Nanobody design against a Roseobacteraceae monooxygenase

The target is an antibiotic biosynthesis monooxygenase from Roseobacteraceae, or possibly one domain of it. The site spans helices, loops and a short stretch of strand.

Target sequence: MSQTQNIIAEIVTFRLTEGSDPQAFVAAARAIEPMLHAGGHTLSRTLSRDADGLWTDHIIWTSAEAAKAMAEKIMSAPDAAPMMQMIDPEGVVMRHAEIFHLQE

Starting nanobody: QLQLVESGGGLVQPGGSLRLSCEASGFDFSKVWAGWYRQAPGKQRELVAFIFPGGATNYADSVKGRFTISRDNAKNTVYLQMNSLRPEDTAIYYCAAFSIRDLRFDSYWGKGTPVTVSS

The target offers nonpolar side chains at Met75, Met84, Pro89 and Met94, alongside polar Gln85 and His96 and acidic Asp88 and Glu90. Numbering is sequential along each chain and follows no antibody scheme. All structures and binding changes here are computed, not measured. Each design makes replacements in the best binder so far, called the reference, which is initially the starting nanobody.

1. What do p.Ser99Thr and p.Phe105Leu do together in CDR3? Result: They are predicted to weaken binding. Position 99 has no stable target contact in either form. Leu105 keeps the phenylalanine's contact with target Val92 but trades target Pro89 for Met94, suggesting that an aromatic ring against the proline is useful.

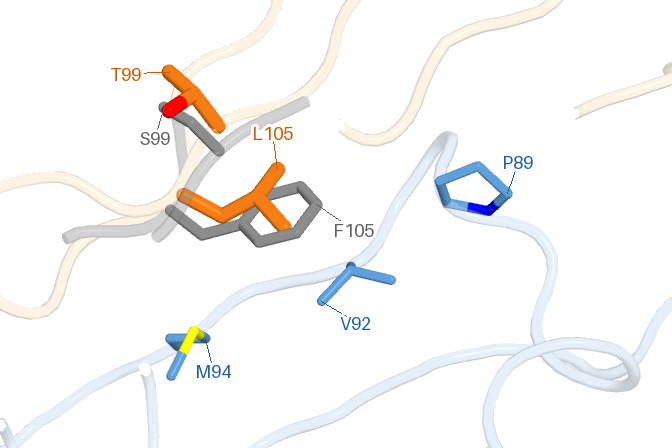
Binder p.Phe105Leu and p.Ser99Thr with target Pro89, Val92 and Met94; close-ups show old side chains in gray, new ones in orange and target residues in blue. Dashes in these pictures mark polar contacts in a single prediction; the description keeps to bonds found in a majority of the models.

2. How does p.Phe52Leu in CDR2 fare with p.Leu103Ile in CDR3? Result: The design is inferior by the score. Ile103 retains most of leucine's contacts, but position 52 leaves target Met84 and Gln85 for Pro78. The binder shifts, and its framework Tyr37 loses hydrogen bonds to target Asp88 and the Glu90 backbone.

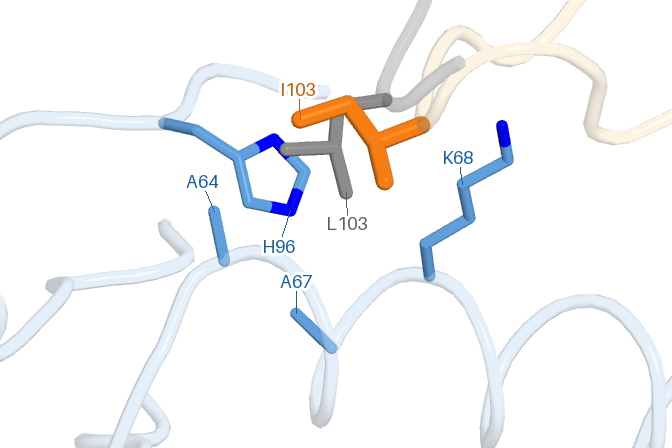
Binder p.Leu103Ile with target Ala67, Lys68 and His96.

3. What follows from p.Trp33Ser in CDR1 with p.Phe52Tyr? Result: The pair is predicted to impair binding severely. No reliable pose emerges. In the reference, Trp33 lies against target Met75, Met84 and Pro89, a nonpolar patch that a small serine probably cannot cover, although the tyrosine may also contribute.

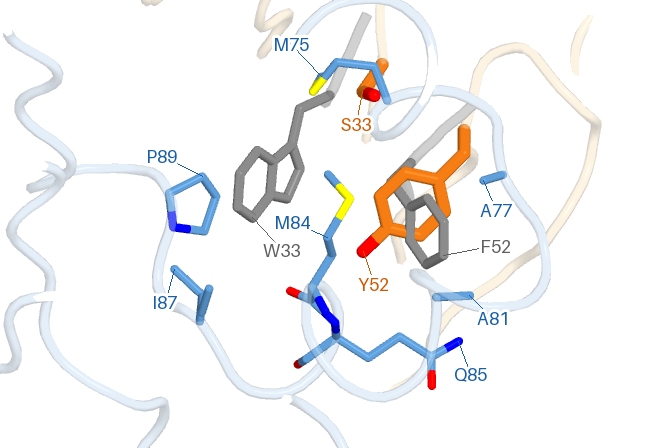
Binder p.Trp33Ser and p.Phe52Tyr with target Met75, Met84, Gln85 and Pro89.

4. What is the effect of p.Phe98Lys in CDR3? Result: It is predicted to weaken binding greatly. Phe98 rests against target Pro89 and Glu90, whereas the lysine design cannot be placed with confidence. Despite the nearby acid, this position seems to need a broad nonpolar face more than a positive charge.

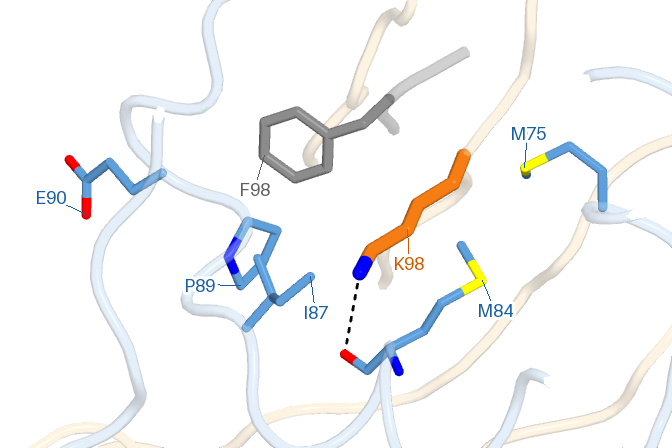
Binder p.Phe98Lys with target Met84, Pro89 and Glu90.

5. How do p.Pro53Ala in CDR2 and p.Ser107Glu in CDR3 compare with the reference? Result: They are predicted to improve binding, and both carry forward. Ala53 keeps contact with target Ser76 but releases Met75, whose backbone now hydrogen-bonds to binder Trp33. Glu107 forms a hydrogen bond to the target Gly91 backbone, where the shorter serine has no lasting contact. Either replacement could account for the gain.

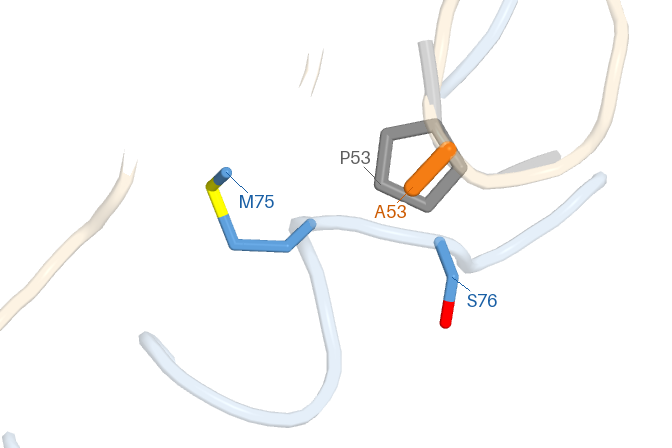
Binder p.Pro53Ala with target Met75 and Ser76.

6. What happens with p.Leu103Ile and p.Glu107Asp? Result: By the score, this design is inferior. Ile103 preserves leucine's contacts with target Lys68 and His96, while Asp107 loses the bond to target Gly91. Aspartate keeps the charge but is one carbon shorter, so reach may be the problem.

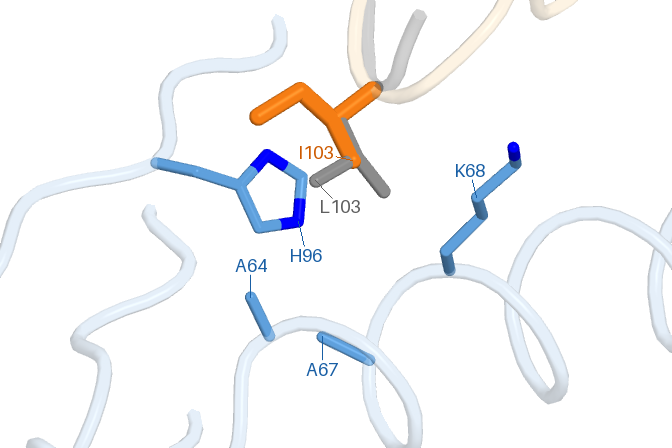
Binder p.Leu103Ile with target Ala64, Ala67, Lys68 and His96.

7. What does p.Phe52Leu do alone? Result: This replacement is predicted to impair binding. Position 52 stays against target Ala81 but exchanges Met84 for Pro78. Binder Trp33 loses target Pro89, and binder Tyr37 loses its hydrogen bonds to the acidic loop, which new bonds elsewhere apparently fail to offset.

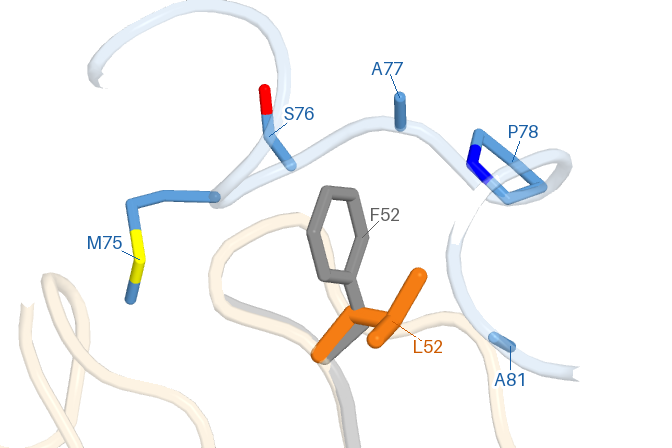
Binder p.Phe52Leu with target Pro78 and Ala81, the old binder overlaid on the new pose.

8. How does the combination of p.Phe52Arg and p.Phe98Tyr perform? Result: It is inferior by the score. Arg52 adds hydrogen bonds to the target backbone at Met84, Gln85 and Ile87, while Tyr98 keeps target Pro89 but loses Glu90. Binder Tyr37 and Thr57 also lose hydrogen bonds, so the new bonds may come at the expense of established ones.

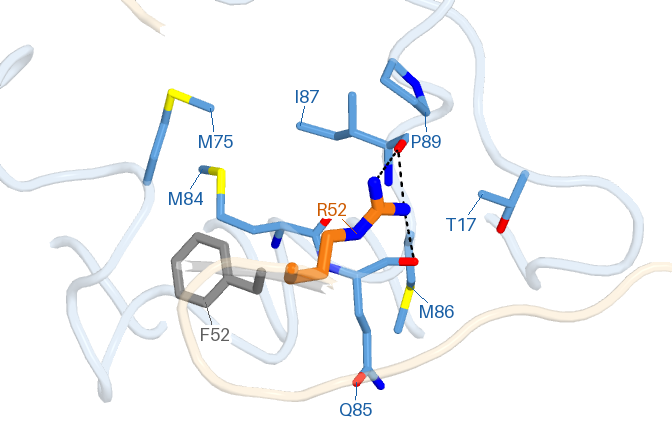
Binder p.Phe52Arg with target Met84, Gln85 and Ile87.

9. What comes of p.Gly54Ser in CDR2? Result: Binding is predicted to weaken. Glycine only grazes target Met75 and Ser76, whereas serine packs against Ser76. That contact does not explain the loss; perhaps the loop benefits from glycine's backbone freedom.

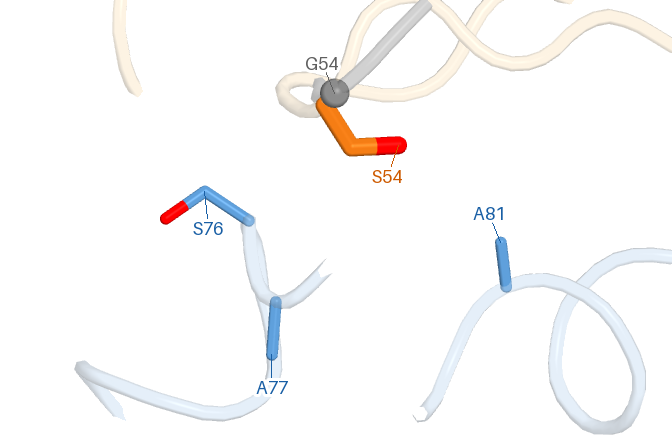
Binder p.Gly54Ser with target Ser76, Ala77 and Ala81.

10. What happens when p.Phe52Leu accompanies p.Ser99Thr? Result: The pair is predicted to strengthen binding and enters the reference. Leu52 holds the phenylalanine's contacts with target Ala81 and Met84, while binder Phe50 gains target Thr17 and binder Phe105 gains target Met75. Only Thr99 distinguishes this from design 7, yet like serine it hardly reaches Met75. Its branched side chain may help indirectly by shaping CDR3.

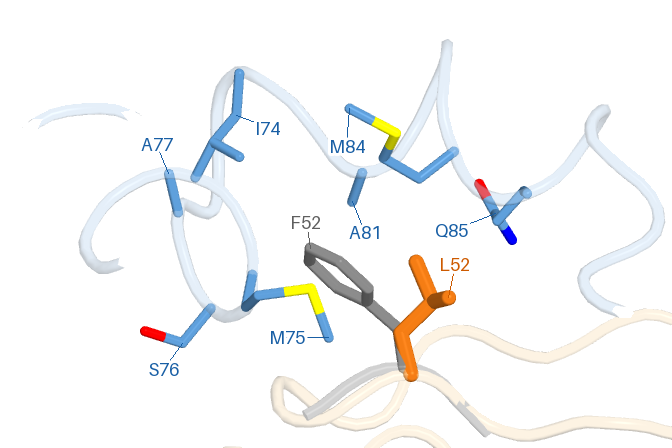
Binder p.Phe52Leu with target Met75, Ala81, Met84 and Gln85.

11. How do p.Trp33Ser and p.Thr99Leu fare? Result: The design is far inferior by the score. It has no dependable pose. Thr99 makes little direct contact, whereas Trp33 supplies both nonpolar packing and a hydrogen bond to the target Met75 backbone. As in design 3, losing tryptophan is a plausible cause, but it is not isolated.

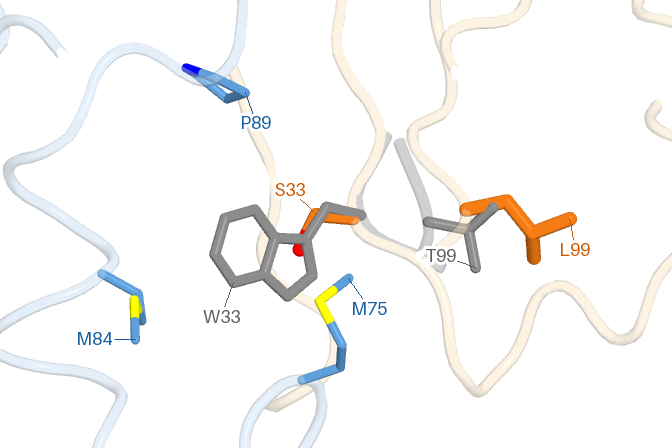
Binder p.Trp33Ser and p.Thr99Leu, overlaid on the reference pose, with target Met75, Met84 and Pro89.

12. What does p.Leu103His do? Result: It is predicted to impair binding sharply. Leu103 packs against target Lys68 and His96, and its backbone hydrogen-bonds to His96. With histidine, the binder's placement becomes uncertain. A polar ring may fit this surface poorly compared with an aliphatic side chain.

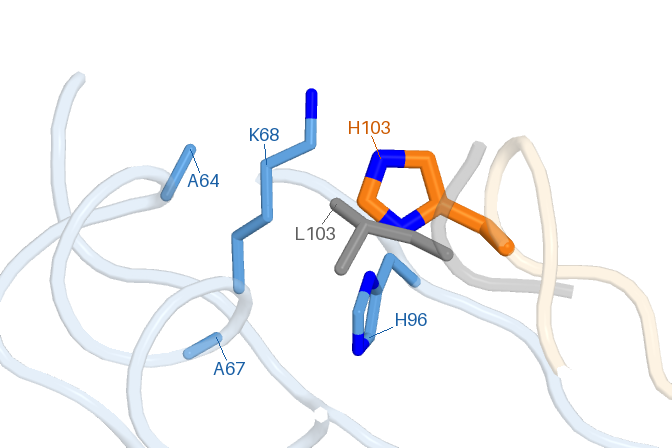
Binder p.Leu103His with target Ala67, Lys68 and His96.

13. What is the outcome of p.Leu52Ile with p.Arg104Pro? Result: Binding is predicted to weaken greatly. In the reference, Leu52 meets target Ala81 and Met84, and Arg104 only brushes target Met94; the new design gives no trustworthy complex. Proline could distort CDR3 beside Leu103, or isoleucine's branching could disturb CDR2 packing.

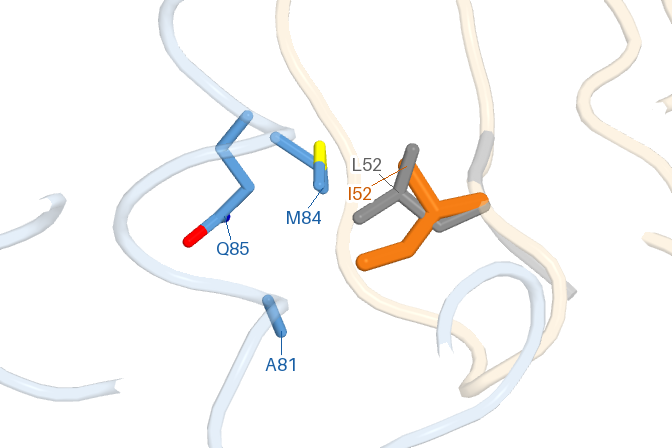
Binder p.Leu52Ile, overlaid on the reference pose, with target Ala81, Met84 and Gln85.

14. How does p.Phe50Ile in CDR2 perform with p.Leu103Asn? Result: By the score, the pair is far inferior. Phe50 covers target Thr17, Gln85 and Pro89, but Ile50 makes only glancing contacts. Asn103 still meets target His96, though without the backbone hydrogen bond or the packing on target Lys68. The binder shifts, plausibly because both positions lose nonpolar surface.

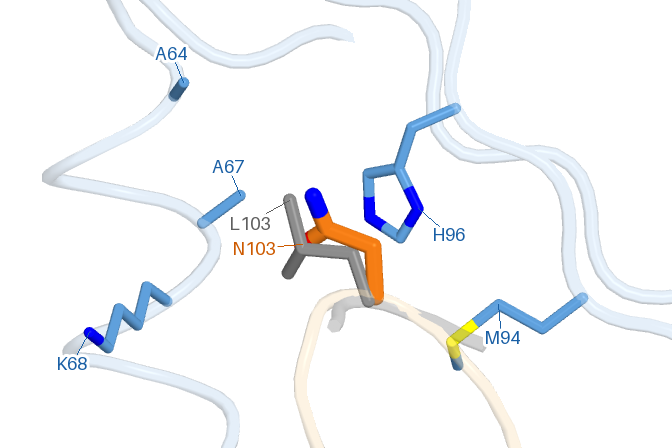
Binder p.Leu103Asn with target Lys68, Met94 and His96.

15. What follows from p.Asn58Asp in CDR2 and p.Phe105Tyr? Result: Together they are predicted to impair binding severely. No convincing pose is found. In the reference, Asn58 hydrogen-bonds to the target Gln85 backbone, and Phe105 sits among target Met75, Pro89 and Val92. Aspartate lacks the amide's hydrogen-bond donor and tyrosine brings a hydroxyl to a nonpolar patch, so either could be responsible.

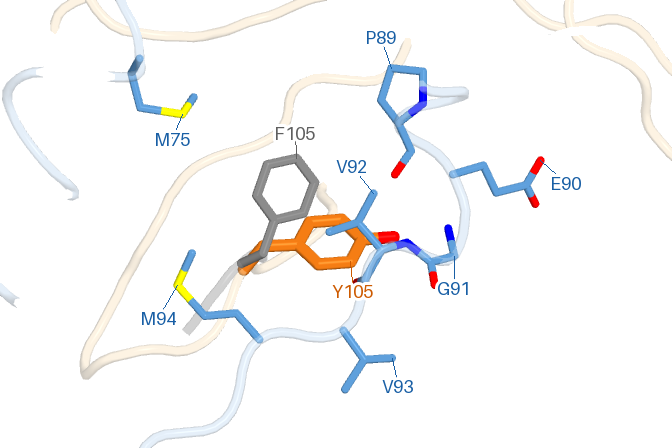
Binder p.Phe105Tyr, overlaid on the reference pose, with target Met75, Pro89 and Val92.

16. What is the effect of p.Lys31Leu in CDR1? Result: The design is superior by the score and becomes the reference. Both lysine and leucine merely skim target Met75, so the contacts do not explain the gain. Removing a charge at the edge of a nonpolar patch is one possible reason.

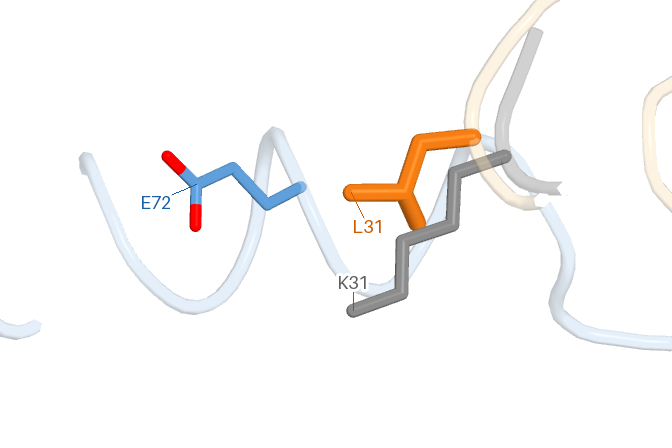
Binder p.Lys31Leu with target Glu72.

17. What comes of p.Thr57Gln in CDR2 with p.Glu107Tyr? Result: These replacements are predicted to weaken binding greatly. Position 57 loses its backbone hydrogen bond to target Gln85. Tyr107 lies against target Pro89 and Glu90 instead of bonding to Gly91. The binder moves and its Tyr37 loses hydrogen bonds, suggesting that the added packing is a poor exchange.

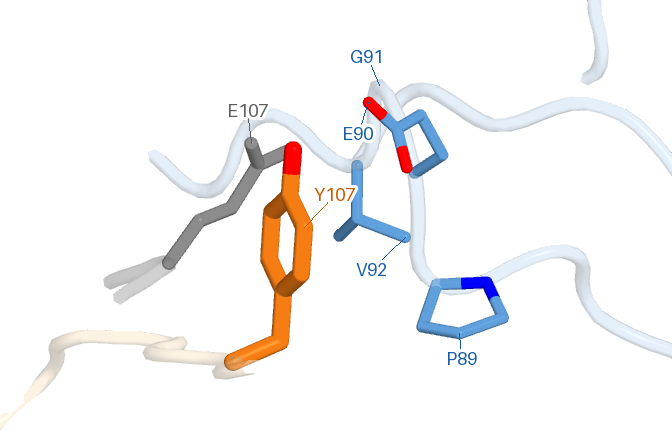
Binder p.Glu107Tyr with target Pro89, Glu90 and Gly91.

18. How do p.Phe50Asn and p.Arg104Tyr compare with the reference? Result: The design is inferior by the score. Tyr104 removes a positive charge near target Arg95, but Asn50 keeps none of phenylalanine's steady contacts, and binder Trp33 and Tyr37 lose hydrogen bonds. These losses seem to outweigh any relief from repulsion.

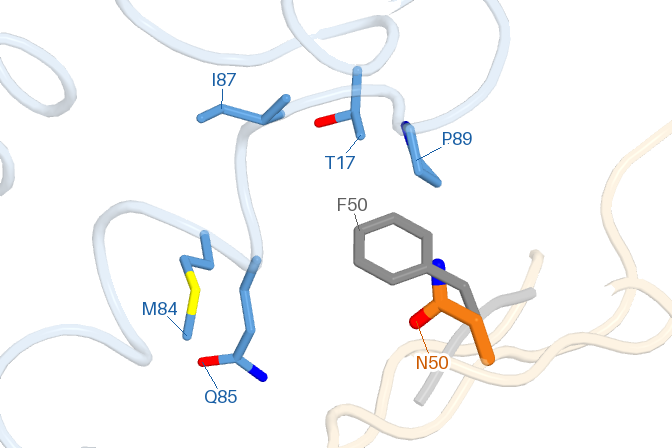
Binder p.Phe50Asn with target Thr17, Gln85 and Pro89.

19. What happens with p.Phe50Ala and p.Glu107Leu? Result: The pair is predicted to impair binding greatly. Ala50 scarcely reaches target Gln85, and Leu107 swaps the hydrogen bond to target Gly91 for contact with Pro89. The pose changes, probably reflecting the loss of the ring, the polar anchor or both.

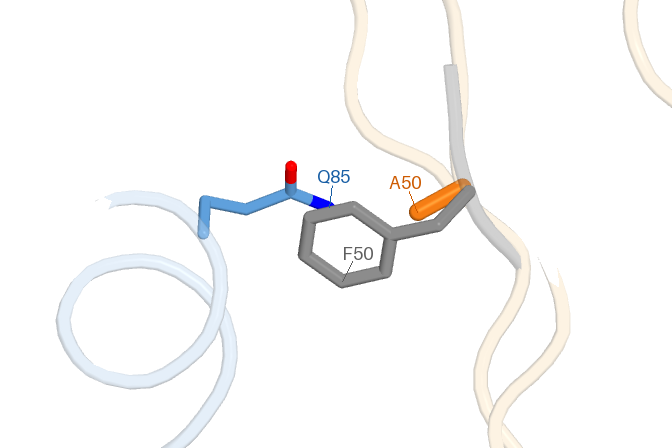
Binder p.Phe50Ala with target Gln85, the old binder overlaid on the new pose.

The best overall is design 16, which carries p.Lys31Leu, p.Phe52Leu, p.Pro53Ala, p.Ser99Thr and p.Ser107Glu. It is far superior to the starting nanobody by the score, and its interface is predicted with confidence.

Final sequence: QLQLVESGGGLVQPGGSLRLSCEASGFDFSLVWAGWYRQAPGKQRELVAFILAGGATNYADSVKGRFTISRDNAKNTVYLQMNSLRPEDTAIYYCAAFTIRDLRFDEYWGKGTPVTVSS

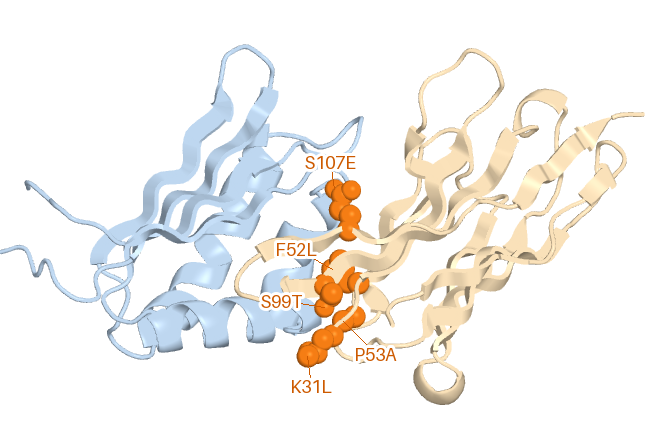
The final complex, with the target in pale blue, the binder in pale orange and side chains that differ from the start as orange spheres.

The predictions favor a binder that covers the target's nonpolar surface around Met75, Met84 and Pro89 with aromatic side chains: Trp33, Phe50, Phe98 and Phe105. Aliphatic binder residues extend that cover, with Ile100 against target Met75 and Met94 and Leu103 against target Lys68 and His96. Single replacements support Phe98 and Leu103 directly, while the evidence for the other rings comes from paired changes.

Around this core, the predictions favor well-placed polar groups. Binder Tyr37, Arg45 and Glu107 engage the target loop from Asp88 to Gly91, with Arg45 forming a salt bridge to target Glu90, and binder Thr57 and Asn58 hydrogen-bond to target Gln85. Leu31 and Gly54 are also preferred in the binder, as are Ala53 together with Glu107, and Leu52 when Thr99 accompanies it.

The predictions argue against shrinking the core rings at binder positions 33, 50 and 105, putting charged or polar groups into the core, or exchanging Glu107 for a shorter or hydrophobic side chain. Extra contacts deserve caution when they displace existing ones, since every design seen to lose the Tyr37 hydrogen bonds is inferior by the score.